# Redesigning a minibinder against a HigA antidote protein

The target was a HigA-family addiction module antidote protein from Hyphomicrobiales, possibly a single domain of it.

Target sequence: MTLSILPPVHPGEILREEYLVPLNMSAGALAKELNVPRTRIERLAKEYTSLTPDTALRLAKFFRTTPEFWMNMQASYDLKTEAAAIKDELAEIHELEAA

Starting binder sequence: MSEEEKGILPLKRYGLKKFLKNPRIREAIVEALMAEVEGLIAEGRIEEAKKLLEQMKKVLEEAKKKLEQ

Backbone model:
């Protein structure tokens, strides 16, 4: 039996729930403001793709955040997702011995 | 535009209701912002780190008041 861990939060969920929904803004409208293809924002908001540095910079400009805000969320999501996926493999790696 | 406004969290301007009521979203946002604060400190940008922490505190205090209603 494996303990259930709450799913990590994809940056697309933050984009949807904290920005698009409260602003009543569609993914297509945001894509137009960011000068990127509509499908890029749609796929991100649906959590099908990772947030890239290019998108992070555009989001930061438009929403007046830092790009690090977005990149840190993506990094955290990736690390949490991967840690769950390779938990048993990580257990086989021995820590470097302290001097 | 002031230096404070360049680093301002947009969450206050655009509503925070889901932030308040969804602990997964709240945790993810706080985690990302704390990582940003740590980066600013490591770069010696202490005043920017302080401003970000003050903004986070203000947002979280407003969130706490909303939940108590």
């Amino acid at each position: 039996m494996t303990l259930s861990i709450l799913p990590p939060v994809h940056p697309g969920e933050i984009l949807r729930e904290e920005y698009l929904v409260p602003l009543n803004m569609s993914a297509g409208a945001l894509a137009k403001e960011l000068n990127v293809p509509r499908t890029r924002i749609e796929r991100l908001a649906k959590e099908y793709t990772s947030l890239t540095p290019d998108t992070a910079l555009r989001l930061a400009k438009f929403f007046r955040t830092t790009p690090e805000f977005w990149m840190n969320m993506q990094a955290s999501y990736d690390l949490k997702t991967e840690a769950a996926a390779i938990k048993d493999e990580l257990a086989e790696i021995h820590e470097l011995e302290a001097a | 535009m002031s230096e404070e406004e360049k680093g301002i969290l947009p969450l206050k301007r655009y509503g925070l209701k889901k932030f308040l009521k969804n602990p997964r979203i709240r945790e993810a946002i706080v985690e990302a912002l704390m990582a940003e604060v740590e980066g600013l400190i490591a770069e010696g940008r202490i005043e920017e780190a302080k401003k970000l922490l003050e903004q986070m505190k203000k947002v979280l205090e407003e969130a706490k008041k909303k939940l108590e209603q």

All structures and binding effects described here were predicted by computer rather than measured at the bench.

## 1. L11->A + E31->L

Binder L11 rested against target Y19, while binder E31 hydrogen-bonded to target S76 and formed a salt bridge with K80. The mutant gave a predicted loss and was dropped. It could not be placed reliably, but trimming a hydrophobic contact or removing the carboxylate could each have hurt.

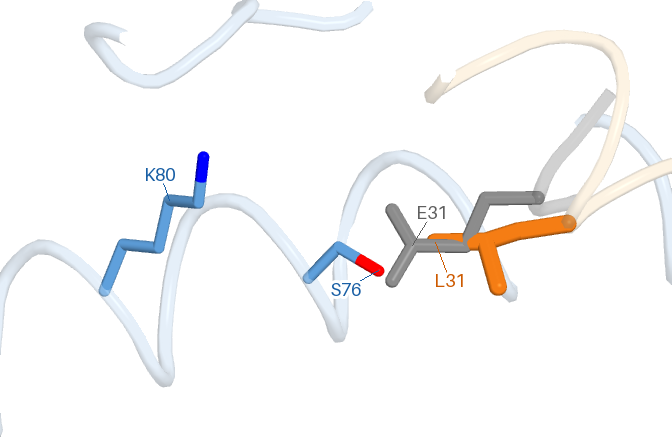
Binder E31->L near target S76 and K80, with the old side chain gray, the new one orange and target residues blue. Only one of the repeated predictions is pictured each time, with dashes for its possible hydrogen bonds; the text goes by what most predictions agree on, which may be fewer bonds.

## 2. E31->Y + A32->E

Binder E31 engaged target S76 and K80, and binder A32 sat against target F69, N72 and M73. A large predicted loss followed, leaving the parent sequence unchanged. No dependable complex emerged, though burying glutamate among largely hydrophobic neighbors would probably be costly.

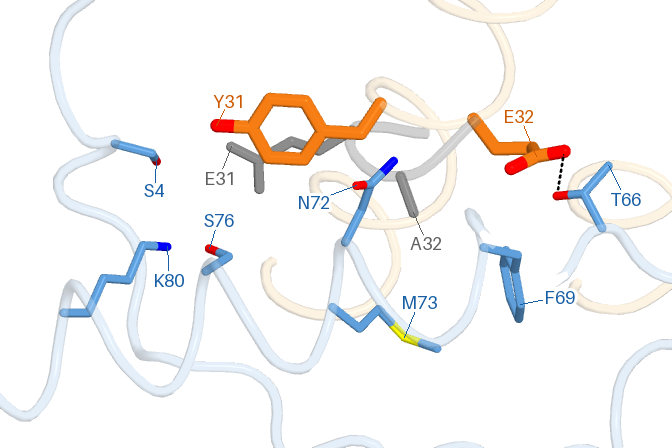
Binder E31->Y + A32->E near target F69, N72, M73, S76 and K80.

## 3. F19->H + E36->Q

Binder F19 hydrogen-bonded through its backbone to target E18; binder E36 bonded to target T66, near the like-charged E68. The pair was rejected with a predicted loss. Its placement was uncertain, and any relief of charge repulsion apparently fell short of the costs.

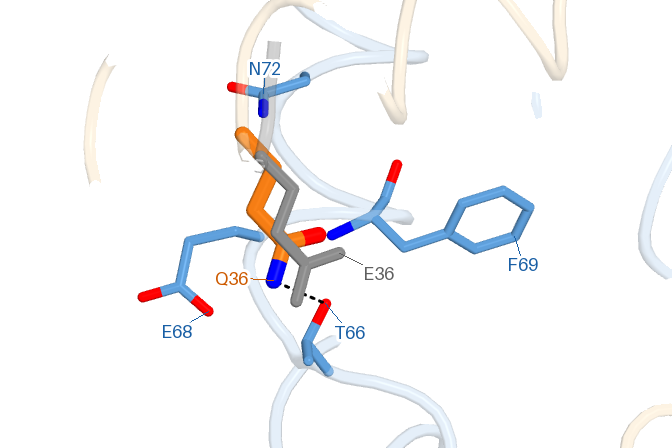
Binder E36->Q near target T66, E68, F69 and N72.

## 4. A28->L + E31->G

Binder A28 touched target V9, and binder E31 reached target S76 and K80. The predicted loss was large, so neither replacement stayed. The binding geometry was unresolved, but leucine may have crowded the interface, while glycine lacks a bonding side chain and tends to loosen helices.

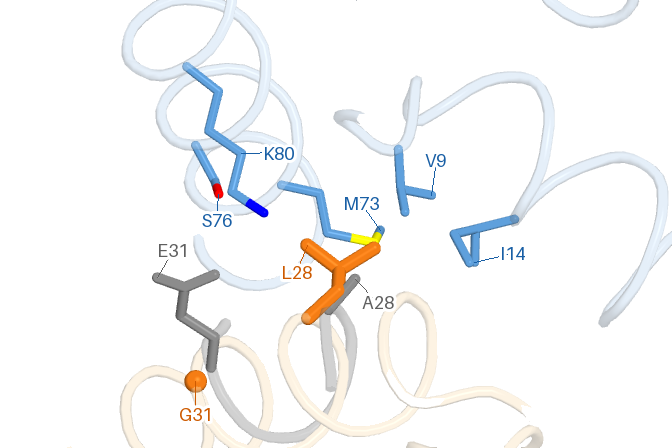
Binder A28->L + E31->G near target V9, I14, M73, S76 and K80.

## 5. M1->W + A28->Y

Binder M1, in a loop, had no lasting target contact, whereas A28 met target V9. This mutant was discarded after a large predicted loss. Without a trustworthy complex, the likelier suspect was the bulky tyrosine in a space previously filled by alanine.

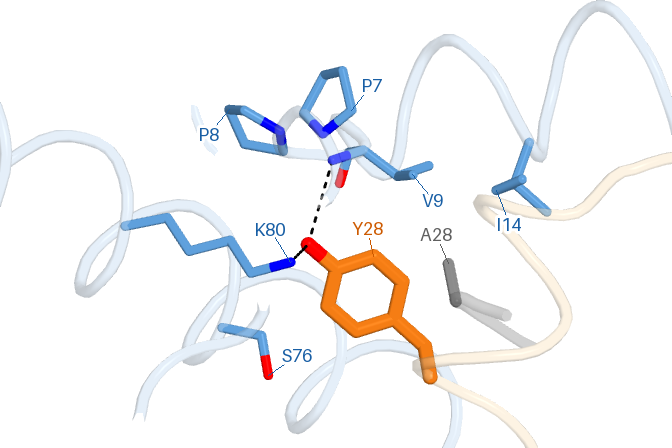
Binder A28->Y near target P7, P8, V9 and I14.

## 6. E31->Q + A32->K

Binder E31 bonded to target S76 and K80, while binder A32 faced target F69, N72 and M73. A large predicted loss ruled the pair out. Its contacts could not be established, but glutamine cannot form a salt bridge, and lysine was plausibly too long and charged for position 32.

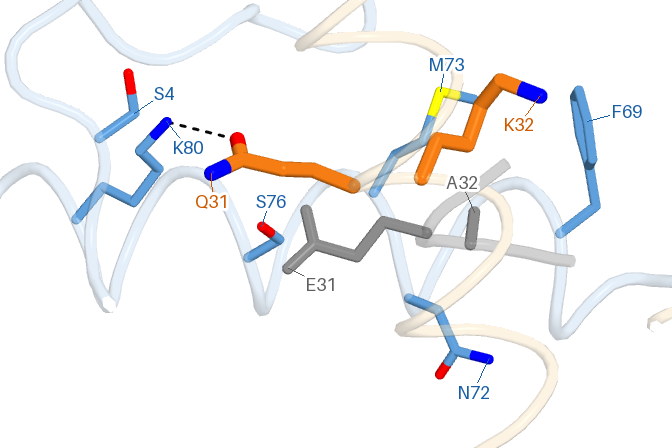
Binder E31->Q + A32->K near target F69, N72, M73, S76 and K80.

## 7. P10->S + M56->I

In the binder's first helix, P10 leaned on target Y19 and T65; in its fourth, M56 had no persistent target contact. The mutant brought a predicted gain and became the parent sequence. Neither new residue touched the target steadily, so contacts did not explain it. Removing proline may have relaxed the helix.

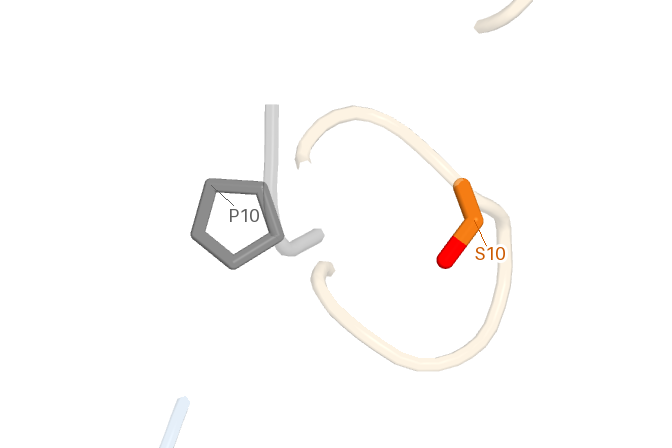
Binder P10->S, with the old binder overlaid on the new pose and no target residue near enough to draw.

## 8. G7->N + K18->A

Binder G7 lacked a steady partner, and K18, in the second helix, formed a salt bridge with target E17. Both replacements were kept after a predicted gain.

Binder N7 met target T65, T66 and F69, hydrogen-bonding to the backbone and side chain of T66. Binder A18 lay against target E17 and E18, and binder S10 gained a bond to the target F63 backbone. Asparagine's amide may have anchored the first helix, though its effect was not isolated.

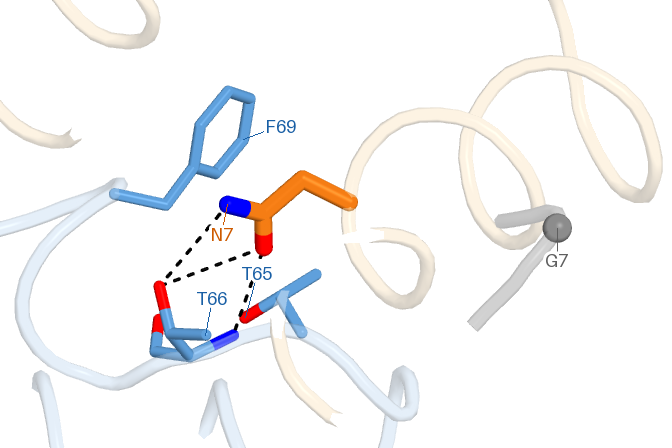
Binder G7->N near target T65, T66 and F69, with the old binder overlaid on the new pose.

## 9. R24->Y + L33->I

Binder R24 touched target L6 and V9, bonded to the P7 backbone and formed a salt bridge with E13. Binder L33 contacted target F69. The result was a large predicted loss, and the parent sequence stood. No reliable arrangement was found; losing arginine's charge and reach was a plausible cause.

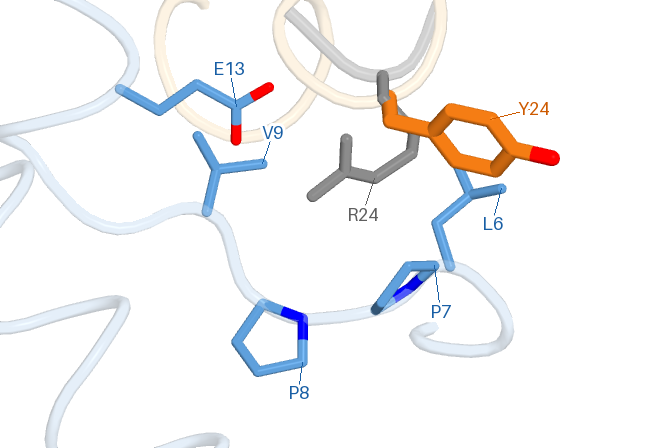
Binder R24->Y near target L6, P7, P8, V9 and E13.

## 10. S10->P + A18->K

Binder S10 hydrogen-bonded to target Y19 and the F63 backbone, while binder A18 touched target E17 and E18. Restoring the starting residues produced a predicted loss and was not adopted.

Binder P10 met target Y19 and F69 without serine's bonds, and binder K18 bonded to the target E17 backbone. Binder N7 lost its bond to the target T66 backbone, suggesting that the first helix had shifted.

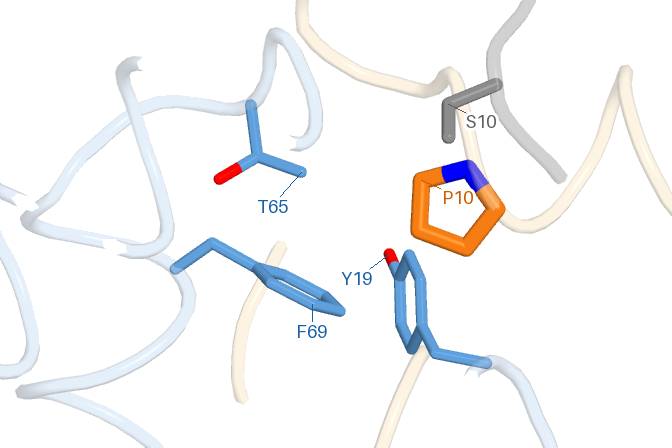
Binder S10->P near target Y19, T65 and F69, with the old binder overlaid on the new pose.

## 11. Y14->E + R24->E

Binder Y14 nestled against target Y19, L23 and F63; binder R24 paired with target E13 and the P7 backbone. The mutant suffered a large predicted loss and was set aside. Binder E14 touched only target P22, while binder E24 kept target L6 and V9 but sat near E13. Lost hydrophobic contact and charge repulsion probably both contributed.

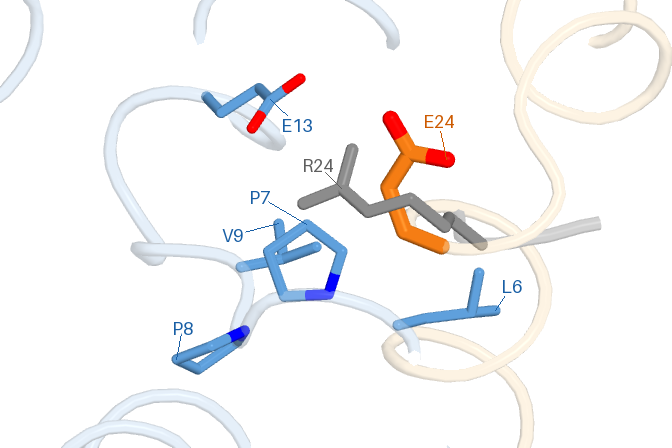
Binder R24->E near target L6, P7, P8, V9 and E13.

## 12. L11->P + E36->L

Binder L11 contacted target E18, Y19 and F69, and binder E36 hydrogen-bonded to target T66. Neither replacement survived the large predicted loss. Binder P11 had no stable contact, and L36 touched target E68 and F69 without the T66 bond. Proline may also have distorted the first helix.

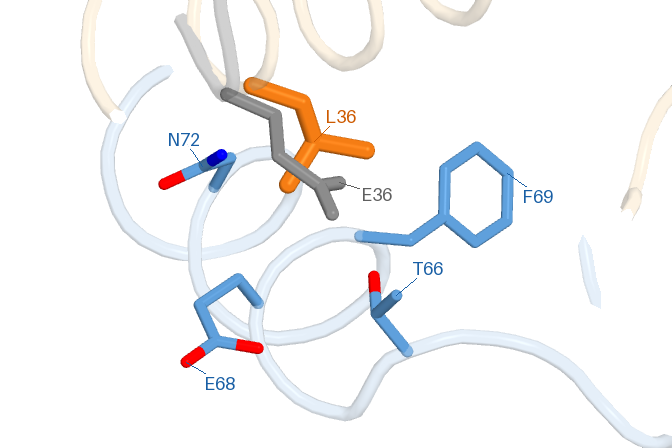
Binder E36->L near target T66, E68, F69 and N72.

## 13. S10->A + F19->L

Binder S10 bonded to target Y19 and F63, and the binder F19 backbone to target E18. A predicted loss left the parent sequence in place. Binder L19 preserved the backbone bond, but A10 merely grazed the target, which pointed to serine's hydroxyl as useful.

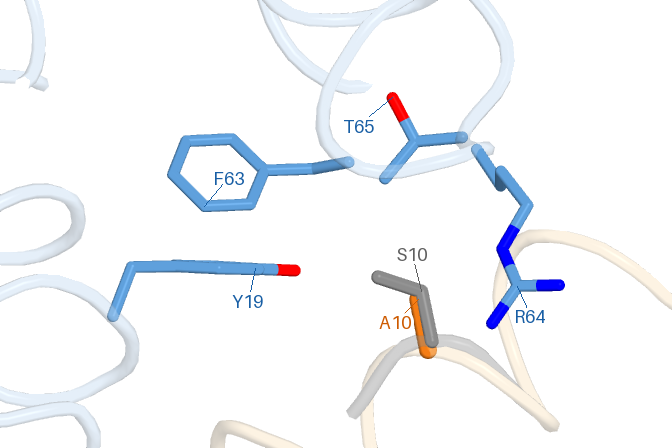
Binder S10->A near target Y19, F63, R64 and T65.

## 14. I29->L + A32->S

Binder I29 lay against target I14, E18 and F69, while binder A32 brushed target F69, N72 and M73. The mutant showed a predicted loss and was dropped. Binder L29 kept the same partners and S32 added a hydrogen bond to the target F69 backbone, so the contacts offered no clear explanation.

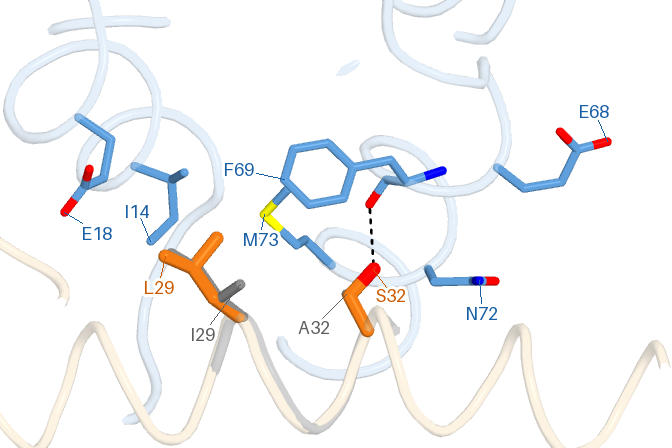
Binder I29->L + A32->S near target I14, E18, F69, N72 and M73.

## 15. K6->F + A28->L

Binder K6 ran alongside target R64 and T65, and binder A28 touched target V9. These replacements gave a predicted loss and were not retained. Binder F6 met target T66, and binder L28 reached target V9, I14 and M73, but binder N7 lost its hydrogen bonds to target T66. Either larger side chain might have displaced that anchor.

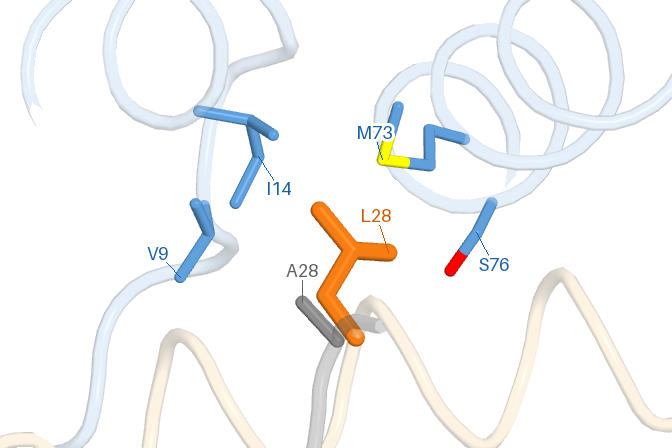
Binder A28->L near target V9, I14, M73 and S76.

## 16. Y14->H + F19->Y

Binder Y14 contacted target Y19, L23 and F63, and the binder F19 backbone bonded to target E18. With a predicted loss, the pair was rejected. Binder Y19 kept that bond and added contact with target E18, but binder H14 no longer reached target F63. Histidine was perhaps too polar for this hydrophobic patch.

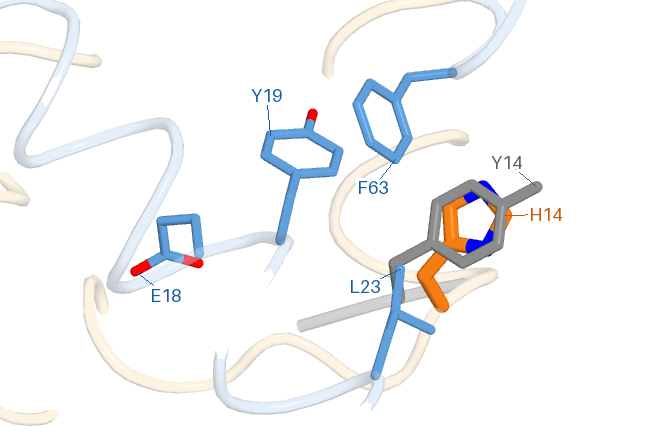
Binder Y14->H near target E18, Y19, L23 and F63.

## 17. F19->W + A35->V

Binder F19 held target E18 through a backbone bond, and binder A35 touched target N72. The outcome was a predicted loss, so the parent sequence remained. Both new residues kept those partners, with binder W19 also leaning on target E18. Binder N7 lost touch with target T65, but the cause stayed unclear.

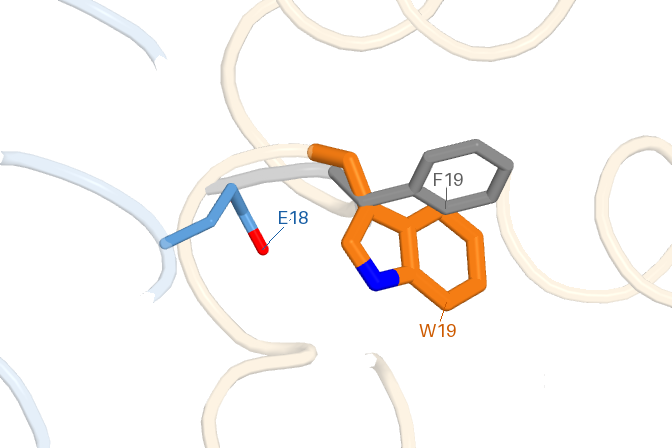
Binder F19->W near target E18.

## 18. K6->R + Y14->M

Binder K6 touched target R64 and T65, while binder Y14 met target Y19, L23 and F63. A predicted gain made this mutant the parent sequence.

Binder R6 stayed against target R64 and bonded to the T65 backbone, and binder M14 retained target Y19 and L23. Like histidine, methionine gave up target F63, so its flexible, nonpolar chain may have suited the patch better. Either replacement could have driven the gain.

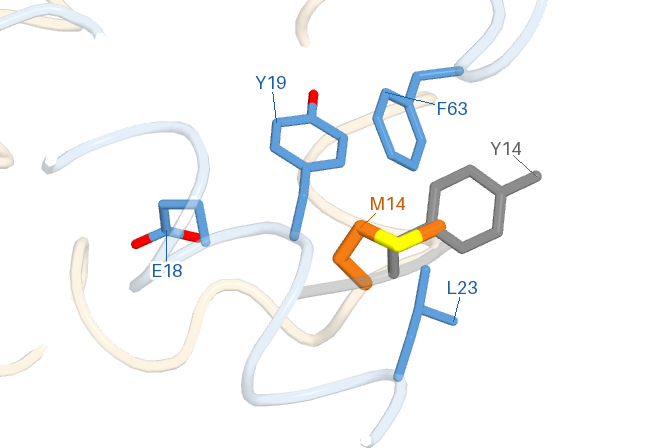
Binder Y14->M near target E18, Y19, L23 and F63.

## 19. R6->K + L40->Y

Binder R6 contacted target R64 and the T65 backbone; binder L40, in the third helix, had no regular target partner. The mutant yielded a predicted gain and was adopted. Binder K6 touched target T65 and Y40 made no steady contact, leaving the gain unexplained. Arginine at position 6 appeared dispensable.

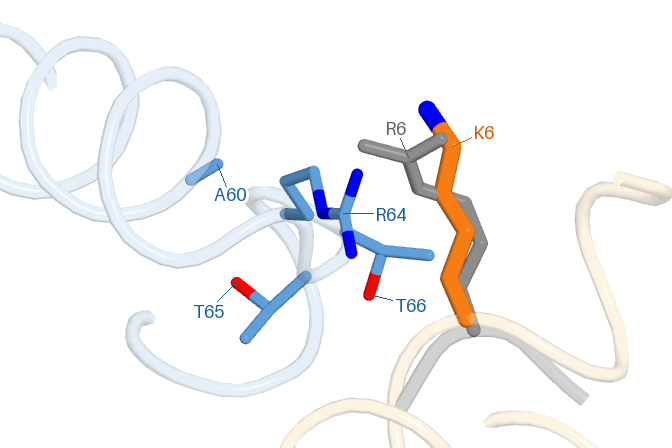
Binder R6->K near target A60, R64, T65 and T66.

## The resulting design

Mutant 19 was the best overall, with a large predicted gain over the start and a confidently modelled interface. It carried G7->N + P10->S + Y14->M + K18->A + L40->Y + M56->I.

Final binder sequence: MSEEEKNILSLKRMGLKAFLKNPRIREAIVEALMAEVEGYIAEGRIEEAKKLLEQIKKVLEEAKKKLEQ

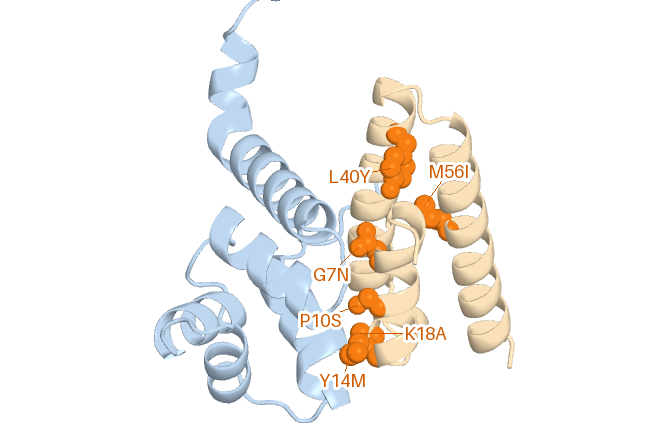
The final complex, with the target pale blue, the binder pale orange and side chains that differ from the start as orange spheres.

## What this target wanted

In the binder's first helix, the predictions favored compact hydrogen-bonding residues: asparagine at 7 for target T66, and serine at 10 for target Y19 and F63. Beside them they favored hydrophobic side chains, with leucine at 11 against target Y19 and F69, and methionine at 14 against target Y19 and L23. Alanine at 18 and phenylalanine at 19 suited the second helix, near target E18.

In the third helix, they favored keeping arginine at 24 for target E13, glutamate at 31 for target S76 and K80, and glutamate at 36 for target T66. Binder I29 and L33 covered target F69, alongside small alanines at 28, 32 and 35.

The predictions argued against bulk at binder position 28, charged or polar residues at 32, glutamate at 14 or 24, and proline at 10 or 11. Because every mutant carried a pair of replacements, these single-position preferences remained inferences.